The binder covered a mostly helical face of the EcoEI R protein C-terminal domain-containing protein. This surface had a hydrophobic middle, a few charged and polar side chains along its rim, and a loop at one end. Every structure and binding outcome described here was computed, and none was measured.

Target sequence (possibly one domain of the protein): MPDQKESGEKLAGRLYATLRVLKFIADPGSGVKPTVRDEFKDKDSPRQRIQALKLDLFENLVTAVQKGRHAKAMAEVFGAMPAVVPLRQGAIEHNLGERELAEFNAGYRAQLGILREALPKLLD

Starting binder: KKKKKKKKKSKKEEVQEELEELVKQSRKVEKILEKNPDKPDHKDIKELKKIMKKMKKKMKKQLQ

The predicted pose of the binder on its target:
């Protein structure tokens, strides 16, 4: 289970996974199923990708819900969101060094695992 | 005569508020979707539109 005592980098990785799953559930026909291959492999900051996913999600939320087949899955993933937002650590505004990127990717993999267990029909 | 001006929030404070708002609005979306698993009713769609507008406004400020 995610824990707010985790590093901000690890929580940001969990947030990234959670948003990737929401994007896929909202539009599976045009979305790419999240995998461990989606990890960051270079030093670029994940901030822009996280913000783009949040914006895309909320721009399309009503339409996705009105198309409606995955409301239970979306509810479950939105329910997981509060635990992965780095409230105490704050948002990451800088490029990640190598250790920080490893923490981010560890969070991504851990959260994706949790979500795949919860939603096996959609995410396997 | 104007007595005092409201202090403008820093970018760091605005980012923190967006994080707090994301938590709050995610809980609201979860409850709306759990209420009607097949499809939210018209009142719930109206509430989702409010959530979308609020979150988009917050996020656009950070992208600039």
């Amino acid at each position: 289970m995610p824990d707010q005592k985790e590093s901000g980098e690890k929580l940001a990785g969990r947030l990234y996974a959670t948003l990737r799953v929401l994007k896929f559930i909202a539009d599976p026909g045009s979305g790419v199923k999240p995998t461990v291959r989606d990890e960051f492999k270079d030093k670029d900051s994940p901030r822009q990708r996280i913000q783009a996913l949040k914006l895309d999600l909320f721009e399309n939320l009503v339409t996705a819900v009105q198309k409606g087949r995955h409301a239970k899955a979306m509810a479950e993933v939105f329910g997981a969101m509060p635990a992965v937002v780095p409230l105490r650590q704050g948002a990451i505004e800088h490029n990640l060094g190598e250790r920080e990127l490893a923490e981010f990717n560890a969070g991504y993999r851990a959260q994706l695992g949790i979500l795949r267990e919860a939603l096996p029909k959609l995410l396997d | 005569k104007k007595k005092k001006k409201k202090k403008k929030k820093s970018k760091k404070e605005e980012v923190q508020e967006e994080l707090e708002e994301l938590v709050k609005q995610s809980r609201k979306v979860e409850k709306i979707l759990e209420k009607n698993p097949d499809k939210p009713d018209h009142k719930d769609i109206k509430e989702l539109k409010k959530i979308m507008k609020k979150m988009k406004k917050k996020m656009k400020k950070q992208l600039q």

The 64-residue binder laid two helices, joined by a loop, across that face. A script chose the mutations, which were all in the binder. Each candidate was built on and compared with the reference, meaning the best design so far.

The first candidate was L19Y+S26G+I51M. L19 had rested on target V85, G90 and A91, S26 on target M81, and I51 on target F58. It was predicted to bind far worse. Y19 still reached the target loop, but G26 only grazed target F78, M51 had no steady partner, and binder L22 lost target F58 and V85. The bulky tyrosine may have propped the helix away, or the helix-destabilizing glycine may have loosened it.

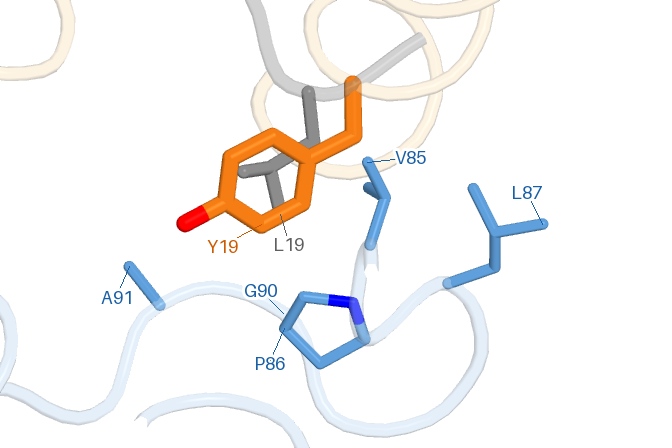
L19Y beside target V85, P86, L87, G90 and A91, with the old side chain gray, the new one orange and target residues blue. Throughout, dashed lines are the polar contacts of just the one model drawn; the text follows the consensus of the predictions, so the two can differ.

In E18D+R27M+V29F, the residues replaced were a salt bridge partner of target K54 (E18), a neighbor of target P82 (R27), and a valine against target L61 and F78. This scored far below the reference. The shorter D18 lost its bridge, M27 kept P82, and F29 held F78 but not L61. An aromatic ring was perhaps too large for the valine's place.

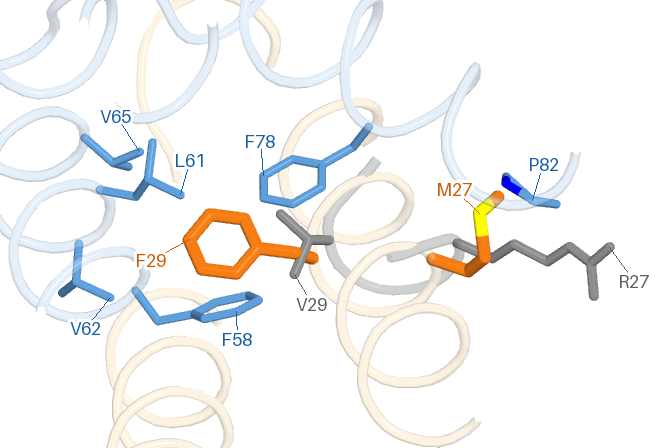
V29F and R27M with target F58, L61, V62, V65, F78 and P82.

P37F+P40L+Q62E changed two prolines in the binder's loop, P37 lightly brushing target A71 and K72 and P40 lying on target V65, plus Q62, which hydrogen-bonded to target Q51. The mutations were predicted to impair binding severely. No reliable placement emerged, so there were no new contacts to read. Proline restricts the backbone, and losing both may have unsettled the turn between the helices.

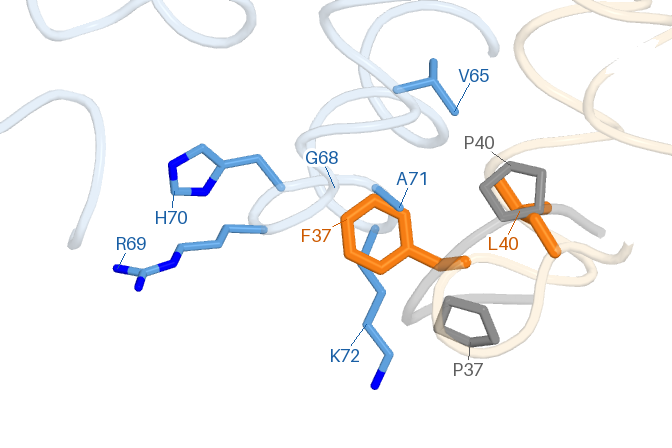
P37F and P40L overlaid on the reference pose, near target V65, A71 and K72.

Next came Q16M+S26W+L48W. Q16 had hydrogen-bonded to the backbone of target L87, S26 had sat against target M81, and L48 against target V65. The result was expected to be a much weaker binder, and its position on the target was uncertain. Two tryptophans in a close-fitting interface plausibly caused crowding, and methionine could not supply the hydrogen bond.

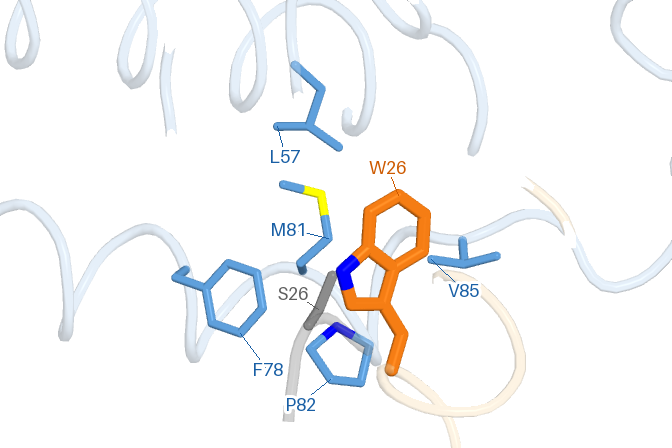
S26W among target L57, F78, M81, P82 and V85.

R27E+E34H+L48E altered R27 on target P82, E34 at the fringe of target A75, and L48 on target V65. It scored below the reference. E27 kept P82 and H34 settled against A75, but E48 had no lasting contact, and binder I51 lost target F58. The likeliest cost was putting a carboxylate where leucine had covered a hydrophobic patch.

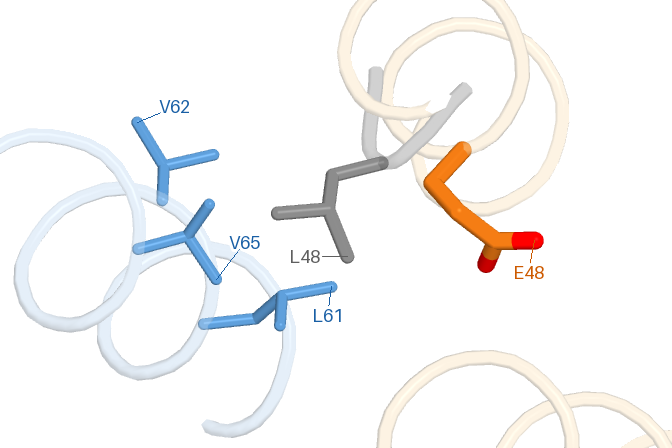
L48E facing target L61, V62 and V65.

L48W+M52Y+Q62H stayed within the second helix, where L48 touched target V65, M52 lay across target F58 and E59, and Q62 bonded to target Q51. Binding was predicted to weaken sharply, and the complex could not be modelled with confidence. Aromatic rings on successive turns may have been more than this face could accommodate.

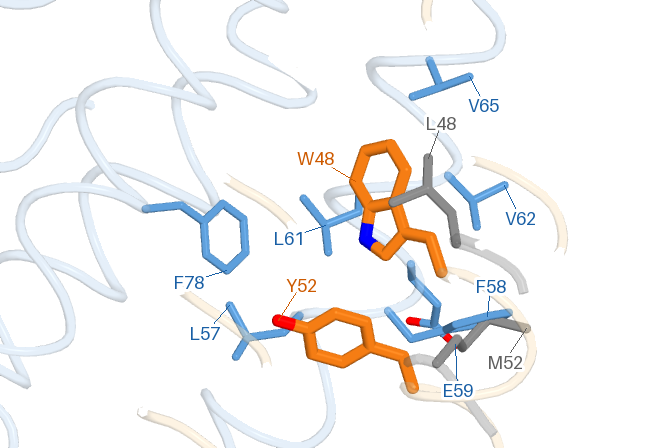
M52Y and L48W with target F58, E59, L61, V62, V65 and F78.

L22M+V29F+M59W swapped hydrophobic residues for other hydrophobic residues. L22 had contacted target F58 and V85, V29 target L61 and F78, and M59 target K54, L55 and F58. This candidate was predicted to bind much worse, with no dependable arrangement of the two chains. Shape probably mattered as much as hydrophobicity here, although any of the three could have been responsible.

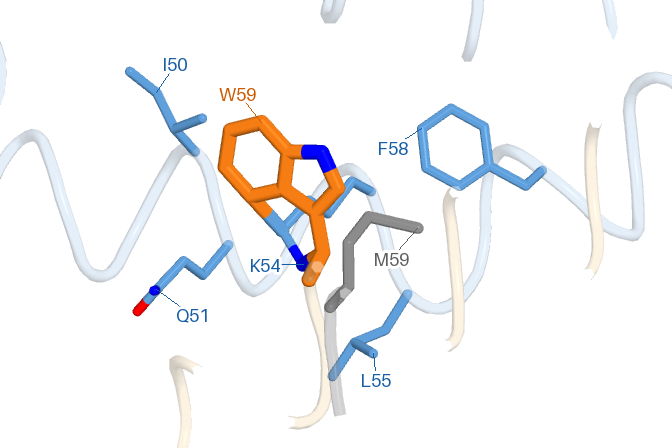
M59W near target I50, Q51, K54, L55 and F58.

With E18V+L22K+K49N, the mutations fell on E18, paired with target K54, on L22, against target F58 and V85, and on K49, alongside target V62. The candidate scored far below the reference and found no well-defined position. K22 would have brought positive charge into a hydrophobic site near target K54, just as the acid balancing that lysine was removed.

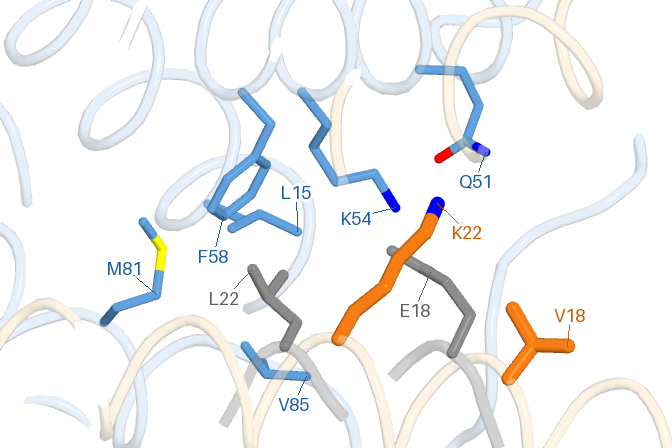
L22K and E18V overlaid on the reference pose, near target Q51, K54, F58, M81 and V85.

K39S+I45V+M59I involved K39, which had no regular partner, I45 on target Q66, and M59 on target K54, L55 and F58. It was expected to be a far weaker binder. V45 kept Q66 and I59 kept L55 and F58, but the binder shifted, giving up its links to target K54, L87 and G90 while its second helix reached target F78. The contacts did not reveal which mutation caused the move.

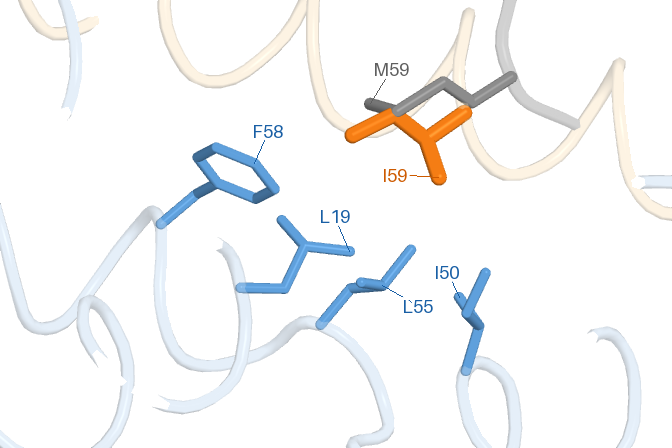
M59I with target I50, L55 and F58, the old binder laid onto the new pose.

L22M+K39L+P40F replaced L22 on target F58 and V85, the unengaged K39, and P40 on target V65. The set was predicted to impair binding heavily, and the docking was too uncertain to interpret. Both L22M and the loss of P40 had appeared in earlier low-scoring candidates, so a poorer central fit and a disturbed turn were each plausible.

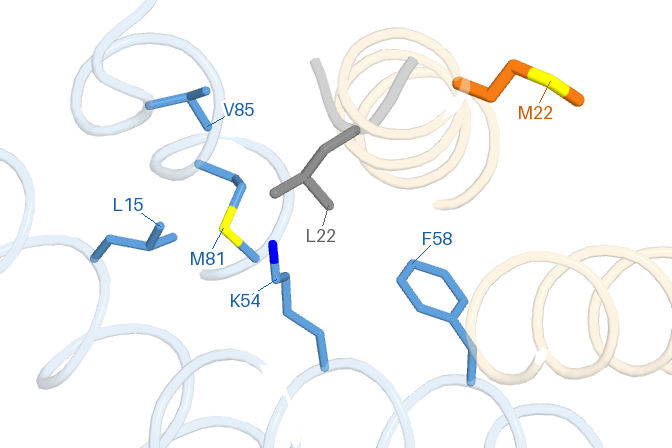
L22M overlaid on the reference pose, with target L15, K54, F58, M81 and V85.

In L19A+E34L+M52Q, L19 had lain on target V85, G90 and A91, E34 had only skimmed target A75, and M52 had covered target F58 and E59. This candidate was predicted to bind better and became the reference. A19 touched the target loop only lightly, while binder V15 gained target G90. L34 rested on A75, and Q52 kept methionine's contacts while adding a hydrogen bond to the backbone of target V62. Less bulk at the loop may have let the binder seat more closely, helped by the new hydrophobic and polar contacts, but no mutation was tested alone.

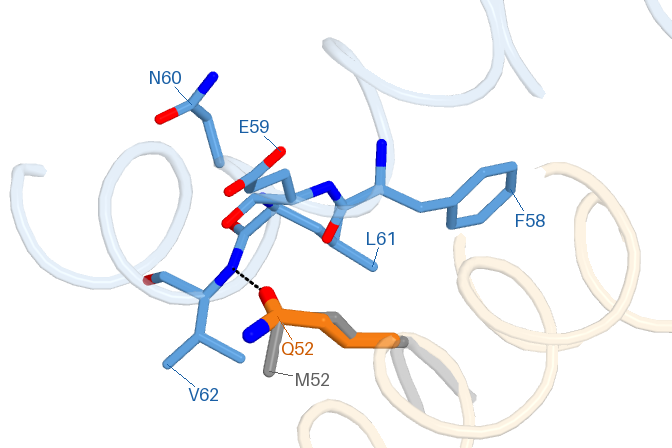
M52Q beside target F58, E59, N60, L61 and V62.

V29I+M55L+L63T followed, with V29 on target L61 and F78, M55 on target F58, and L63 just reaching target Q51 and L55. It was predicted to weaken binding. I29 and L55 of the binder kept the same partners, but T63 lost touch, and binder L48 and I51 came off target L61 and F58, respectively. Even conservative changes in shape may have disturbed the neighboring packing.

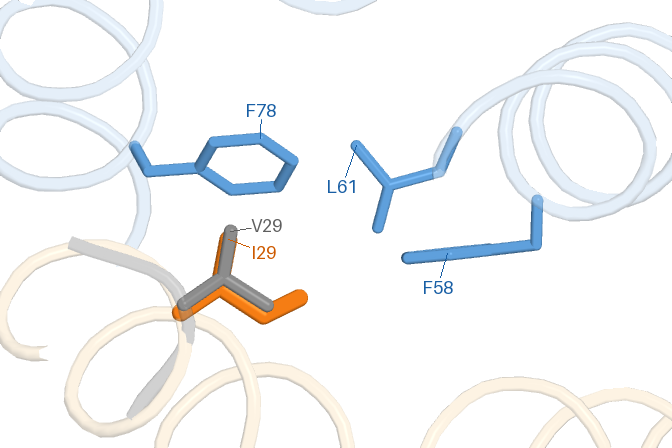
V29I against target F58, L61 and F78.

S26W+E30L+L33A changed a strip of the first helix: S26 on target M81, E30 on target A75 and G79, and L33 on target V65, M74, A75 and F78. It scored far below the reference, and no trustworthy complex was obtained. Tryptophan probably overfilled the serine's space, while alanine would have left much of the leucine's broad footprint empty.

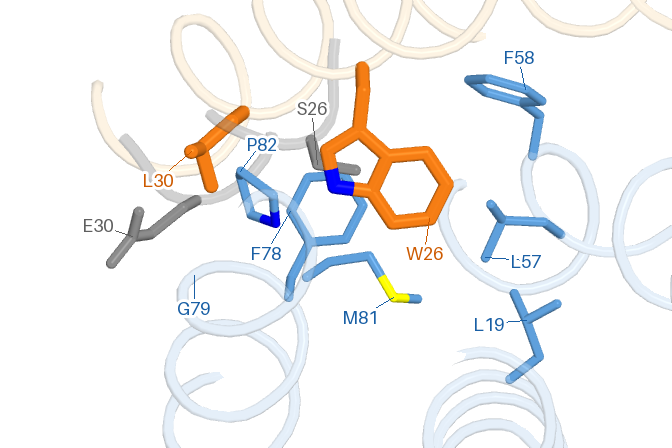
S26W and E30L with target F58, F78, G79, M81 and P82.

D38N+M59I+L63M took in D38, which made no steady contact, M59 on target K54, L55 and F58, and L63 at the edge of target Q51 and L55. The combination was predicted to improve binding and was carried forward as the reference. N38 stayed free, I59 kept methionine's partners, and M63 lay properly against Q51 and L55. Binder K11 and E18 gained salt bridges to target E93 and R47, respectively, and binder L22 reached target M81, though binder Q16 lost its hydrogen bond. Methionine's longer reach at 63 was a plausible contributor. M59I had also been in a much lower-scoring candidate, so it was not beneficial enough to guarantee a gain.

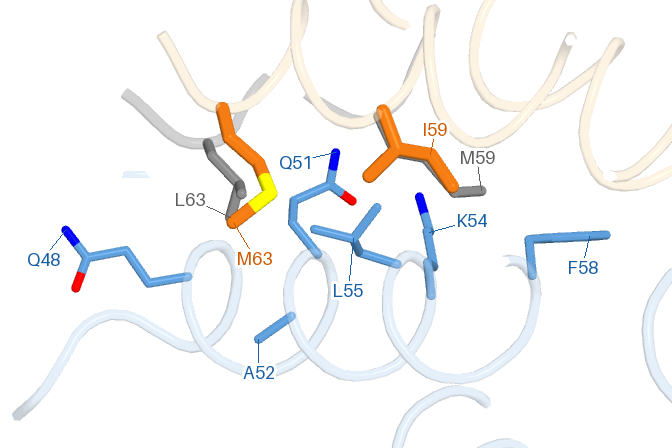
M59I and L63M with target Q48, Q51, A52, K54, L55 and F58.

E21Q+V23I+E30K mutated the unengaged E21, V23 on target P82 and V85, and E30 on target A75 and G79. Predicted binding was essentially unchanged, and the reference stayed. Q21 remained free, while I23 and K30 kept the old partners. Tolerance of the charge reversal suggested that position 30 contributed mainly through the hydrocarbon part of its side chain.

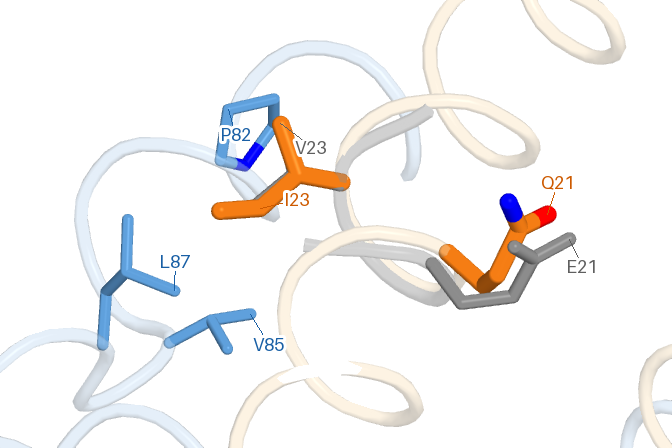
V23I and E21Q near target P82, V85 and L87.

In E18D+V29T+K35R, E18 had bridged to target R47 and K54, V29 had touched target L61 and F78, and K35 had no steady partner. The candidate scored about level with the reference and was not adopted. D18 lost its salt bridges, R35 stayed free, and T29, close to valine in shape, kept L61 and F78. Those bridges thus looked dispensable here, casting suspicion on the other mutations in the earlier E18D candidate.

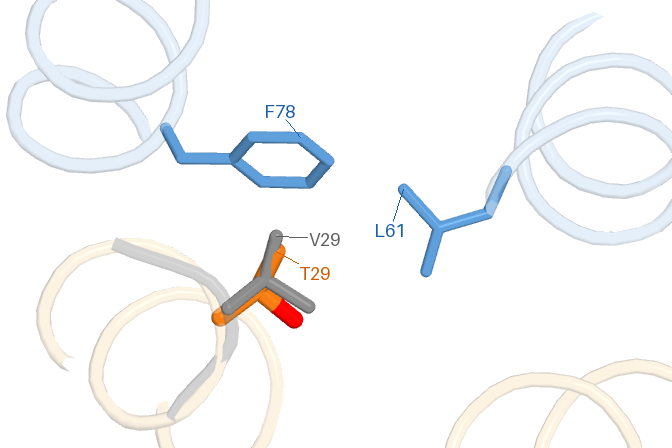
V29T against target L61 and F78.

V23I+E30K+P37G revisited V23 on target P82 and V85 and E30 on target A75 and G79, and added P37, now resting on target K72. It was expected to bind about as well as the reference, which was retained. I23 also reached target L87, K30 kept its partners, and G37 merely brushed target V65 and A71. This proline apparently was not needed to hold the turn.

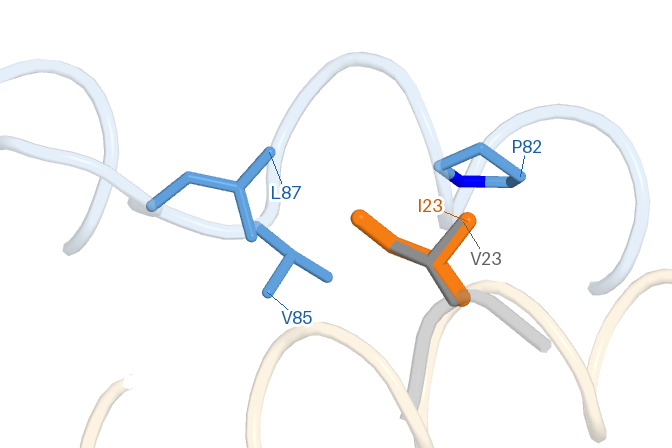
V23I with target P82, V85 and L87.

E30Y+P37Y+Q62N replaced E30 on target A75 and G79, P37 on target K72, and Q62, hydrogen-bonded to target Q51. The mutations were predicted neither to strengthen nor to weaken binding appreciably, so the reference stood. Y30 added target F78 and Y37 added target A71, while the shorter N62 lost the hydrogen bond. Positions 30 and 37 evidently had room for rings, though small gains and losses may have cancelled.

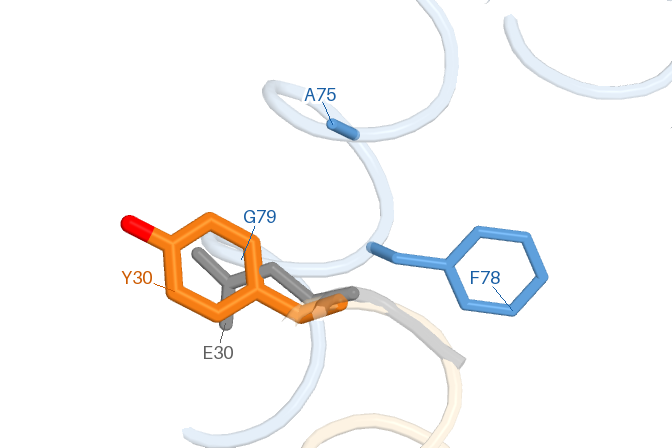
E30Y over target A75, F78 and G79.

K11Q+L22E+S26G changed K11, bridged to target E93, L22, set among target K54, F58, M81 and V85, and S26 on target M81. It was predicted to bind far worse. Q11 lost its partner and G26 only grazed target F78. E22 formed a salt bridge with K54 but gave up F58, M81 and V85, and an ion pair was probably poor compensation for that hydrophobic packing.

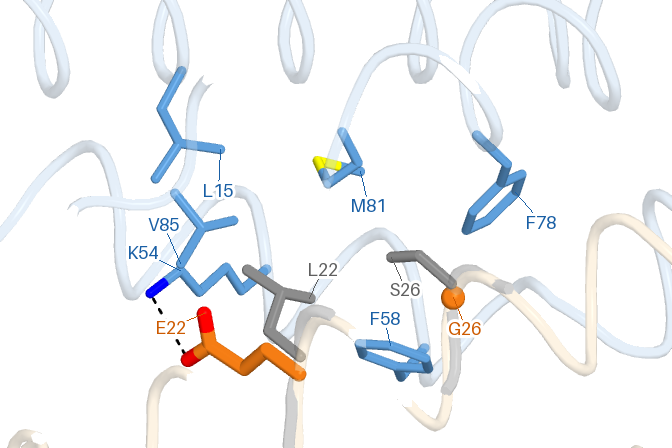
L22E and S26G with target L15, K54, F58, F78, M81 and V85.

The best design overall was the start plus L19A+E34L+D38N+M52Q+M59I+L63M. It was predicted to bind far better than the starting binder, with a confidently modelled interface.

Its sequence: KKKKKKKKKSKKEEVQEEAEELVKQSRKVEKILLKNPNKPDHKDIKELKKIQKKMKKKIKKQMQ

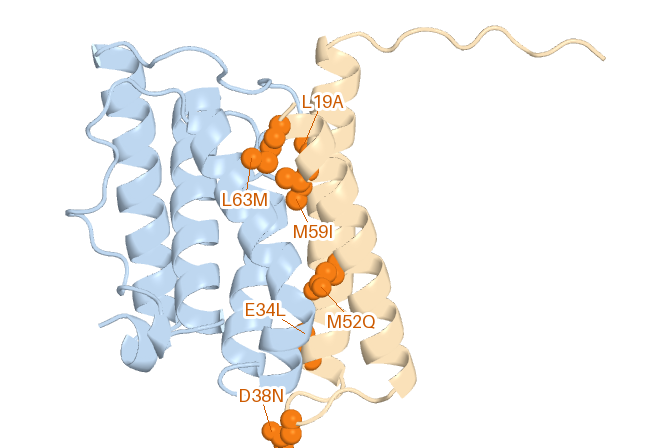
The whole final complex, with the target pale blue, the binder pale orange and side chains that differ from the start as orange spheres.

Since mutations always came in groups, the lessons for individual positions were inferences. The predictions favored well-fitted, moderately sized side chains over the hydrophobic strip formed by target F58, L61, V65, F78, M81 and V85. In the binder, that meant leucine at 22, 33 and 48, a small serine at 26, valine or the similarly shaped threonine at 29, and proline at 40. Every candidate that replaced L22, S26, L48 or P40 scored lower.

Around that core, the predictions favored a binder with alanine at 19 beside the target loop, leucine at 34 on target A75, glutamine at 52 for hydrogen bonding to the target backbone, and isoleucine at 59 and methionine at 63 near target L55. Binder positions 23, 30 and 37 accepted some variety, and the rim salt bridges appeared optional. The things to avoid were charge at binder 22 or 48, glycine at 26, and aromatic bulk at 19, 26, 29, 48, 52 or 59.